Minibinder design against a Priestia inner spore coat protein

The target was an inner spore coat protein from Priestia, or possibly one domain of it.

Target sequence: MKPFAPLSYYWPSYYMPHPYTYRVPNLPEADIATFQQSLKVIPSTMQSATIFIQRANASPNLIKKIKAAAQESKMNEVKKLILSTGVKTKIDVFYTPDYIKITFIHPDNQFDCCHVSLNIKW

The starting binder, 66 residues long: MISFEIKITRDDKGRLKLTVTVTRDDDDGGDDISVTVTVNASDAEIDDADIQELFEGALEILRLLS

Here is the predicted structure of the unmutated complex.
């Protein structure tokens, strides 16, 4: 996978080195290393999204089953179908007739992070 | 066309969140898809290389969807 040269055009000048300018002075101890801890967690959350997509690509009827269940308002079946792909994260699902949003959520009770969301127009 | 977006927001508990989004937009009536990655943020720890890594991960996922 080659890097994207255009990413630099979307990073405005709010990157801030030390010292930071708007940090809350009394951050909870769990928040001291929150960004770096998130960077360690997010690859496994991204892997859950990847697992789902790879199984959907390998199982052409999976998306059709998910859409059929959503059209019948069977949210528990929608979640069961998504989880049946072997993802190990928690999920949250929102859908309309036009799209589905699947959010993969890291399951750490002490660390309220991190999310990867797929927004798929169907 | 692929577009990239970055946002820094505060949640209801005042925690900083960094959200990066990559979107494939087919203006000719094709399907729009997007991948959003949300992490906890600290403005003292945000680095351009880390942001680029998040975008690269999100784009890799987007390419699997395409």
């Amino acid at each position: 996978m080659k890097p994207f040269a255009p990413l630099s055009y979307y990073w405005p000048s709010y990157y801030m080195p030390h010292p930071y300018t708007y940090r809350v002075p009394n951050l909870p101890e769990a928040d001291i290393a929150t960004f770096q801890q998130s960077l360690k967690v997010i690859p496994s959350t991204m892997q859950s999204a990847t697992i789902f997509i790879q199984r959907a690509n390998a199982s052409p009827n999976l998306i059709k089953k998910i859409k059929a269940a959503a059209q019948e308002s069977k949210m528990n079946e929608v979640k069961k179908l998504i989880l049946s792909t072997g993802v190990k994260t928690k999920i949250d699902v929102f859908y309309t007739p036009d799209y589905i949003k699947i959010t993969f959520i890291h399951p750490d009770n002490q660390f309220d992070c991190c999310h990867v969301s797929l927004n798929i127009k169907w | 066309m692929i577009s990239f977006e970055i946002k820094i927001t505060r949640d209801d508990k005042g925690r900083l969140k960094l959200t990066v989004t990559v979107t494939r937009d087919d203006d000719d009536g094709g399907d729009d898809i997007s991948v959003t990655v949300t992490v906890n943020a600290s403005d003292a720890e945000i680095d351009d290389a880390d942001i680029q890594e998040l975008f690269e991960g999100a784009l890799e996922i987007l390419r699997l969807l395409s």

The site combined the target's helical surface, from I32 to N57, with its strand from H115 to K121 and the loops leading into each. The binder's third strand paired with that target strand, while its helix lay against the target's helical surface. All structures and binding changes here came from a computational model, and none was measured. Each design was built on the best so far, called the reference, and compared with it.

The first design combined I6L, R10P and F55W. Binder I6 and F55 had rested on target W11, and R10 had grazed target V24. Predicted affinity stayed about level with the reference, so the starting binder was kept. L6 and P10 made no steady contact and W55 moved to target L7, suggesting that the W11 contacts were dispensable.

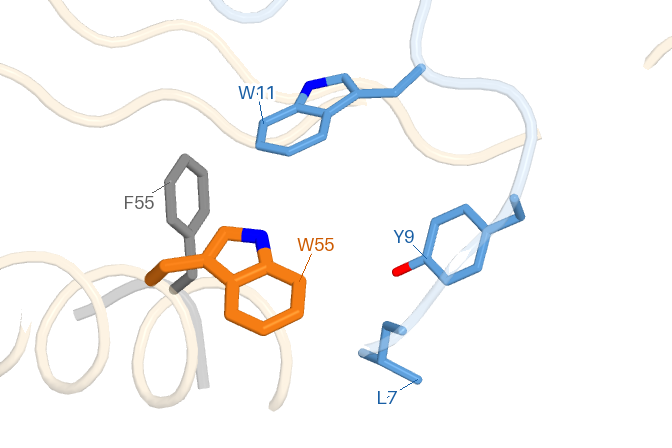
F55W with target L7, Y9 and W11, showing the old side chain in gray, the new in orange and the target in blue. Each close-up shows one of several predicted models, with close polar atoms joined by dashes; the text goes by what most predictions agree on, which may be fewer bonds.

Next came F4L, I8Y and K17R. Binder F4 had no steady partner, I8 brushed target Y22, and K17 hydrogen-bonded to the backbone of target D112. The modelled association was about as strong as in the reference, which stayed. L4 and Y8 made no lasting contact. R17 formed a salt bridge with D112, perhaps just exchanging one polar interaction for another.

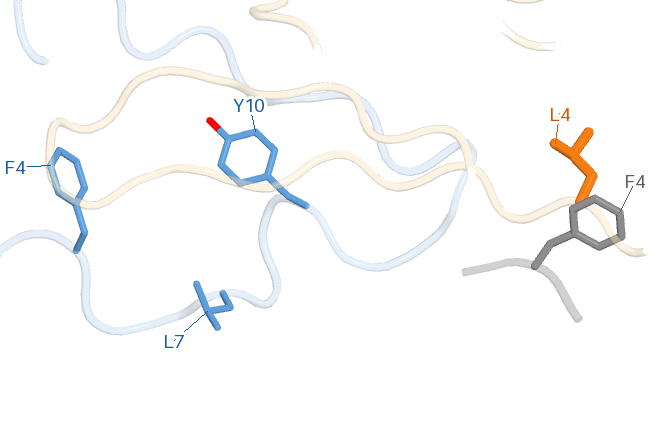
Binder F4L with target F4, L7 and Y10.

V39K changed a third-strand valine nestled among target F35, S38, I42 and C114. The predicted effect on binding was strongly negative, and the mutation was dropped. No reliable pose emerged, probably because a long, charged lysine is costly to bury in a mostly nonpolar pocket.

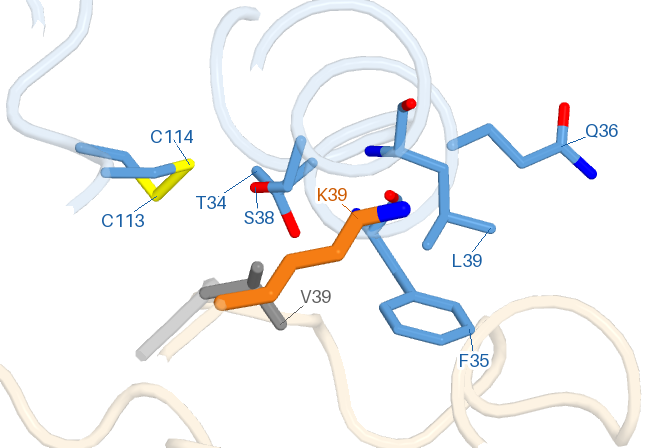
V39K laid onto the earlier pose, near target F35, S38 and C114.

L54F replaced a leucine in the binder's helix that lay against target L39. It was predicted to reduce affinity sharply and was discarded. The variant could not be placed with confidence. Since both residues are hydrophobic, shape was the likelier problem: a rigid ring may not fit where leucine did.

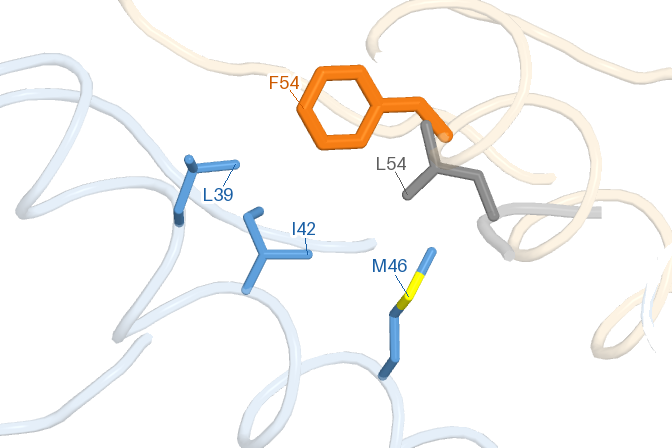
L54F with target L39, I42 and M46.

N40R, D43S and I61K were tried together. Binder N40 had touched target T34 and C113, with its backbone hydrogen-bonded to S38; D43 had a salt bridge with target R23; and I61 sat on target M46 and A49. The modelled hold was far looser, leaving the reference unchanged. There was no dependable pose to inspect. Putting lysine on a hydrophobic patch was a plausible cause, but the other mutations could also have contributed.

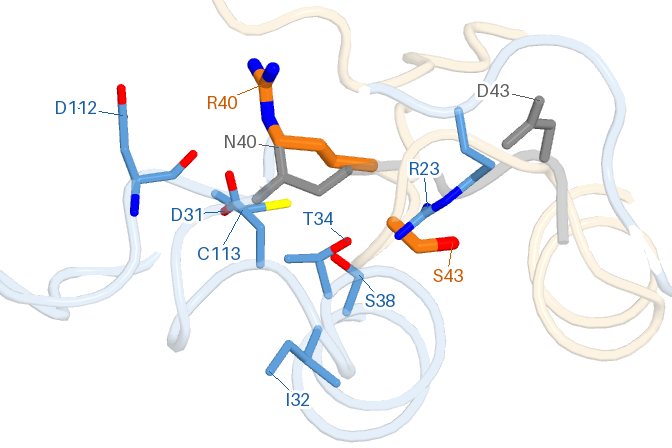
N40R and D43S laid onto the earlier pose, near target R23, T34, S38 and C113.

S42G removed a side chain that only skimmed target F35, in the loop after the binder's third strand. The change was predicted to help binding, and this design became the reference. G42 itself merely brushed target D31 and T34, but the pose shifted. Binder N40 gained a backbone hydrogen bond with C113, A41 reached F35 and D43 reached A30, while the K17 hydrogen bond and the packing of V39 on C114 and E45 on F35 were lost. Glycine's backbone freedom probably let the loop settle more favorably.

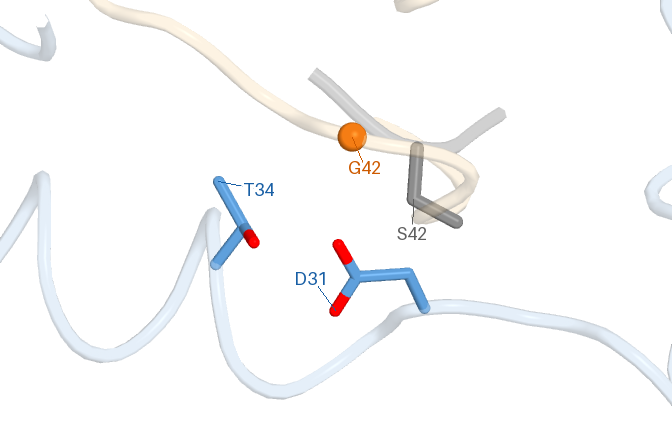
S42G near target D31 and T34, with the old binder laid onto the new pose.

E5S altered a first-strand residue with no steady target contact. Computed affinity remained about level, and the mutation was not kept. Serine found no partner either, as expected outside the interface.

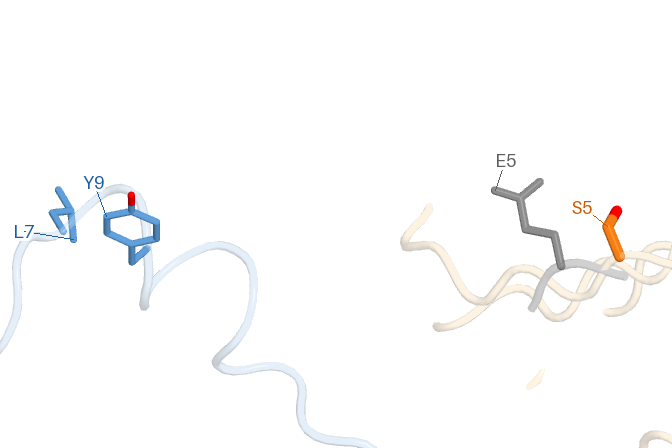
E5S with target L7 and Y9.

The next design carried V39M, I46L and F55M. Binder V39 lay against target F35, S38 and I42, I46 touched F35, and F55 now had no steady partner. The modelled association was much weaker, so the reference stood. In a shifted pose, M39 packed only on S38, L46 scarcely reached F35 and M55 stayed unengaged. Binder D43 also came near the like-charged target D31. Together with V39K, this suggested that the pocket prefers a compact side chain, though methionine was not tested alone.

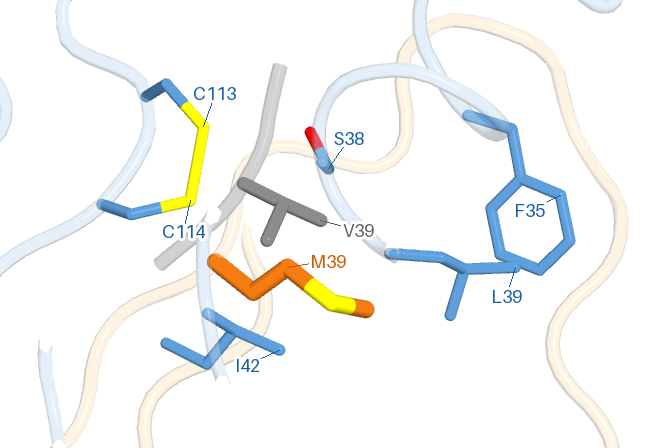
V39M with target F35, S38, I42 and C114.

S34R, N40Y and A44G followed. Binder S34 paired through its backbone with target N119, N40 engaged target T34, S38 and C113, and A44 rested on target I32 and F35. The computed effect was severely negative, and the set was dropped. With no trustworthy pose, the cause remained open; tyrosine may have crowded its neighbors, or a second glycine may have loosened the loop.

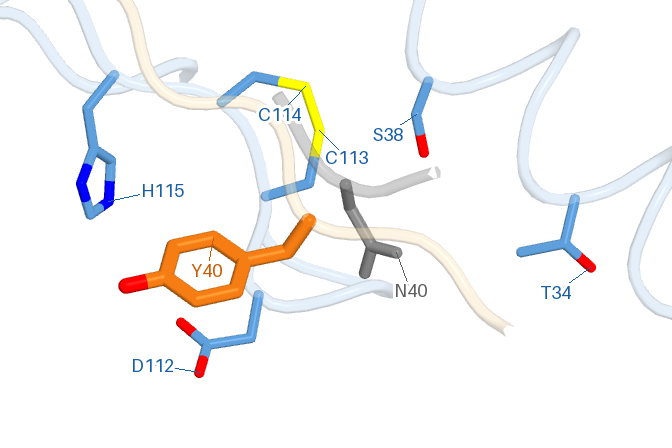
N40Y with target T34, S38, D112 and C113.

Another design joined D32L, A41I and L65I. Binder D32 had a backbone hydrogen bond with target K121, A41 touched target F35, and L65 lay on target I53 and I120. The combination was predicted to enhance affinity and became the reference. L32 only grazed the target strand, I41 stayed on F35 and I65 kept only I53. Binder R15 regained its salt bridge with D112, V39 returned to C114, and N40 exchanged its C113 hydrogen bond for one to the D112 backbone. Isoleucine may have covered F35 better than alanine, but no mutation could be credited individually.

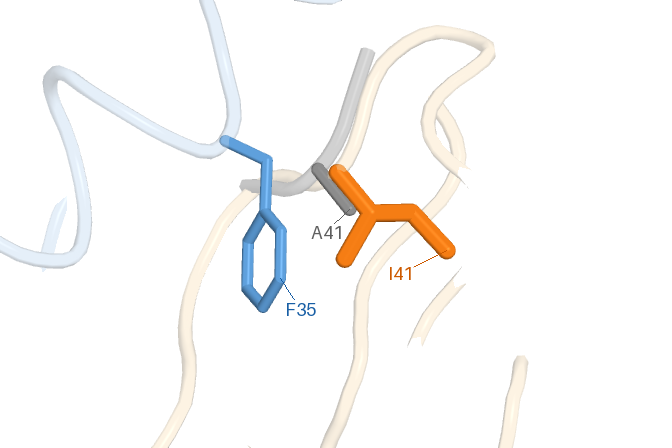
A41I with target F35.

I33A, N40Q and S66Q came next. Binder I33 and S66 lightly touched target N119 and N57, respectively, while N40 engaged S38, D112 and C113. The predicted hold was neither firmer nor looser, and the reference remained. A33 stayed marginal, Q66 packed on N57, and Q40, another amide, kept asparagine's contacts and added a backbone bond to C113. Loss of the R15 salt bridge and the V39 contact with C114 may have offset these gains.

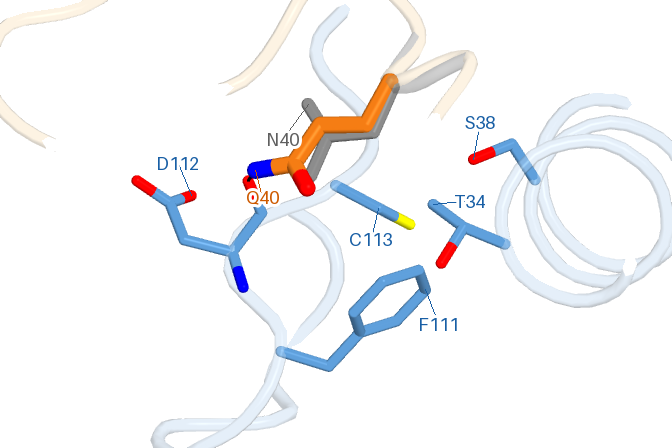
N40Q near target S38, D112 and C113, with the old binder laid onto the new pose.

N40Q was then combined with V22A and I46P. Binder V22 had no steady contact, N40 had the same partners as before, and I46 touched target F35. The change was computed to be roughly neutral and was not adopted. A22 remained unengaged, Q40 behaved as before and P46 still met F35, although V39 lost C114. Position 40 seemed to accept either amide.

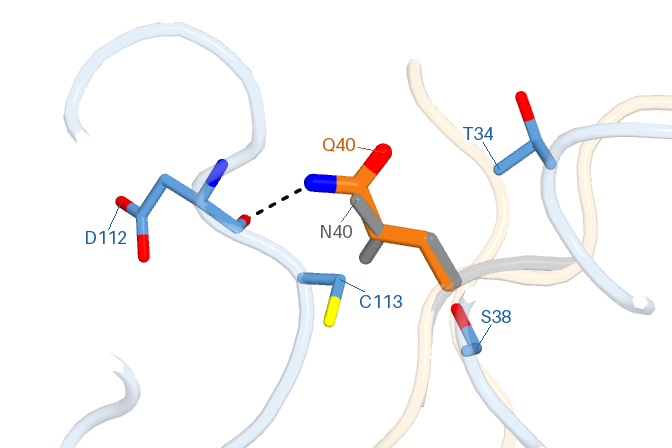
N40Q with target T34, S38, D112 and C113.

I46P was also tried alone, replacing that loop isoleucine on target F35. Predicted affinity was about level, so the reference stayed. V39 again lost C114, but proline's nonpolar ring kept the F35 contact, apparently well enough.

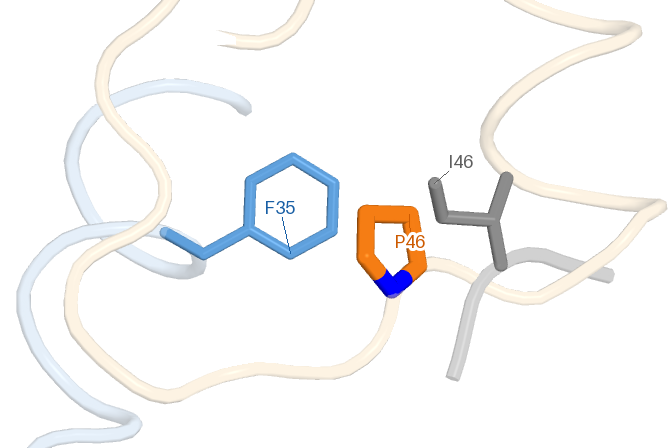
I46P with target F35.

D31L, D43F and I65M were introduced together. Binder D31 grazed target K121, D43 packed on target A30 and D31 and hydrogen-bonded to the latter's backbone, and I65 touched target I53. The modelled association was far weaker, and the design was set aside. As the pose shifted, L31 paired with K121 and M65 kept I53, but F43 retained only packing on target D31. Binder N40 lost its bond to D112, and I61 left A49. The new strand pairing apparently could not offset the disturbance elsewhere, including phenylalanine's loss of the loop hydrogen bonds.

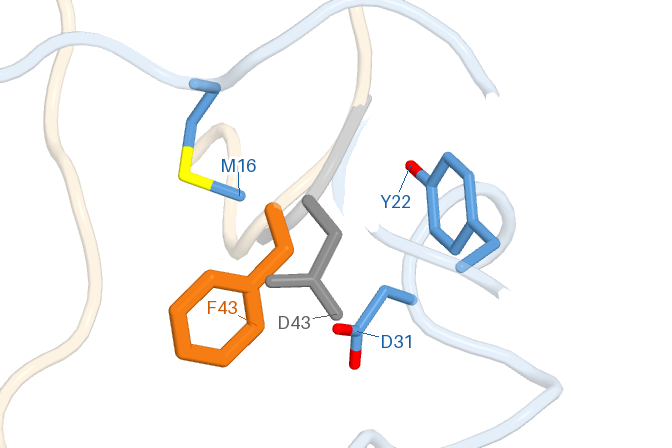
D43F near target M16, Y22 and D31, with the old binder laid onto the new pose.

G42S restored serine where the binder's glycine brushed target D31 and T34. The predicted effect was negative, and glycine was retained. S42 hydrogen-bonded to the backbone of target D31, but the pose moved, costing binder D43 its A30 contact and its backbone pairing with D31. This mirrored S42G and suggested that loop geometry mattered more than serine's hydrogen bond.

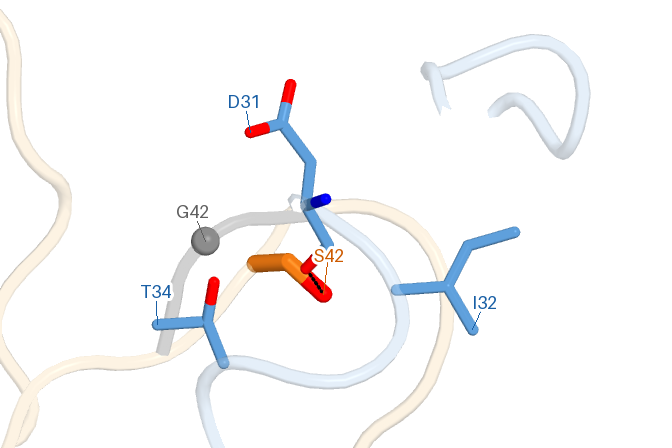
G42S near target D31, I32 and T34, with the old binder laid onto the new pose.

R15Y, N40H and A44L made up the next set. Binder R15 had a salt bridge with target D112, N40 engaged S38, D112 and C113, and A44 touched target F35. The set was predicted to reduce affinity greatly and was not kept. Y15 and H40 both packed on target F111 and gave up D112. L44 stayed on F35, but in the shifted pose D43 lost A30 and its backbone pairing with D31. Losing these polar anchors probably contributed, though the mutations could not be separated.

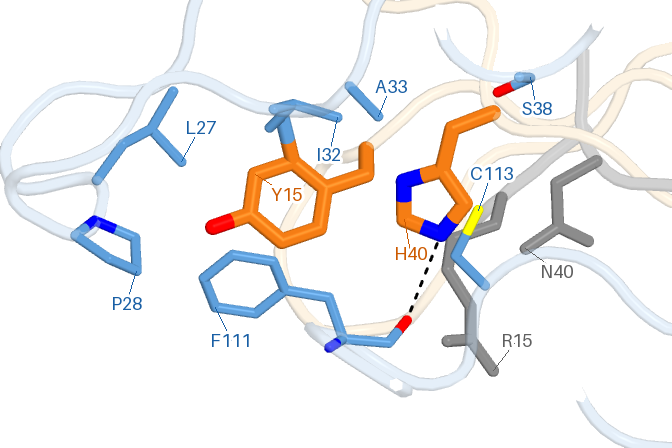
N40H and R15Y with target S38, F111 and C113.

The best design overall carried S42G, D32L, A41I and L65I. It had a confidently modelled interface and was predicted to bind far better than the starting binder.

Its sequence: MISFEIKITRDDKGRLKLTVTVTRDDDDGGDLISVTVTVNIGDAEIDDADIQELFEGALEILRLIS

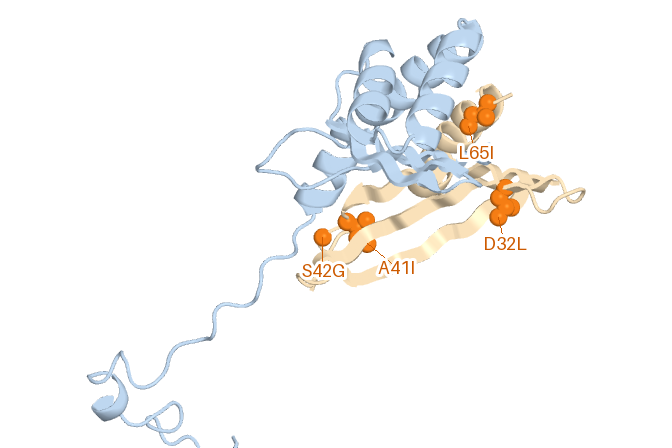
The final complex, with the target pale blue, the binder pale orange and the side chains that differ from the start as orange spheres.

For this target, the predictions favored a strand whose backbone, at binder S34, T36 and T38, paired with target N119, S117 and H115. Nonpolar V35, V37 and compact V39 faced the target, with I41, A44 and isoleucine or proline at 46 covering target F35. Aliphatic I61, L64 and I65 met the target's helical surface from M46 to I53, and leucine was preferred at 54. In and near the loop, the favored residues were an amide at 40, glycine at 42 and aspartate at 43, with R15 facing target D112. The clearest things to avoid were lysine at 39, phenylalanine at 54 and serine at 42. Methionine at 39, lysine at 61, phenylalanine at 43, and arginine or aromatic rings at 40 also looked unfavorable, but were seen only alongside other mutations.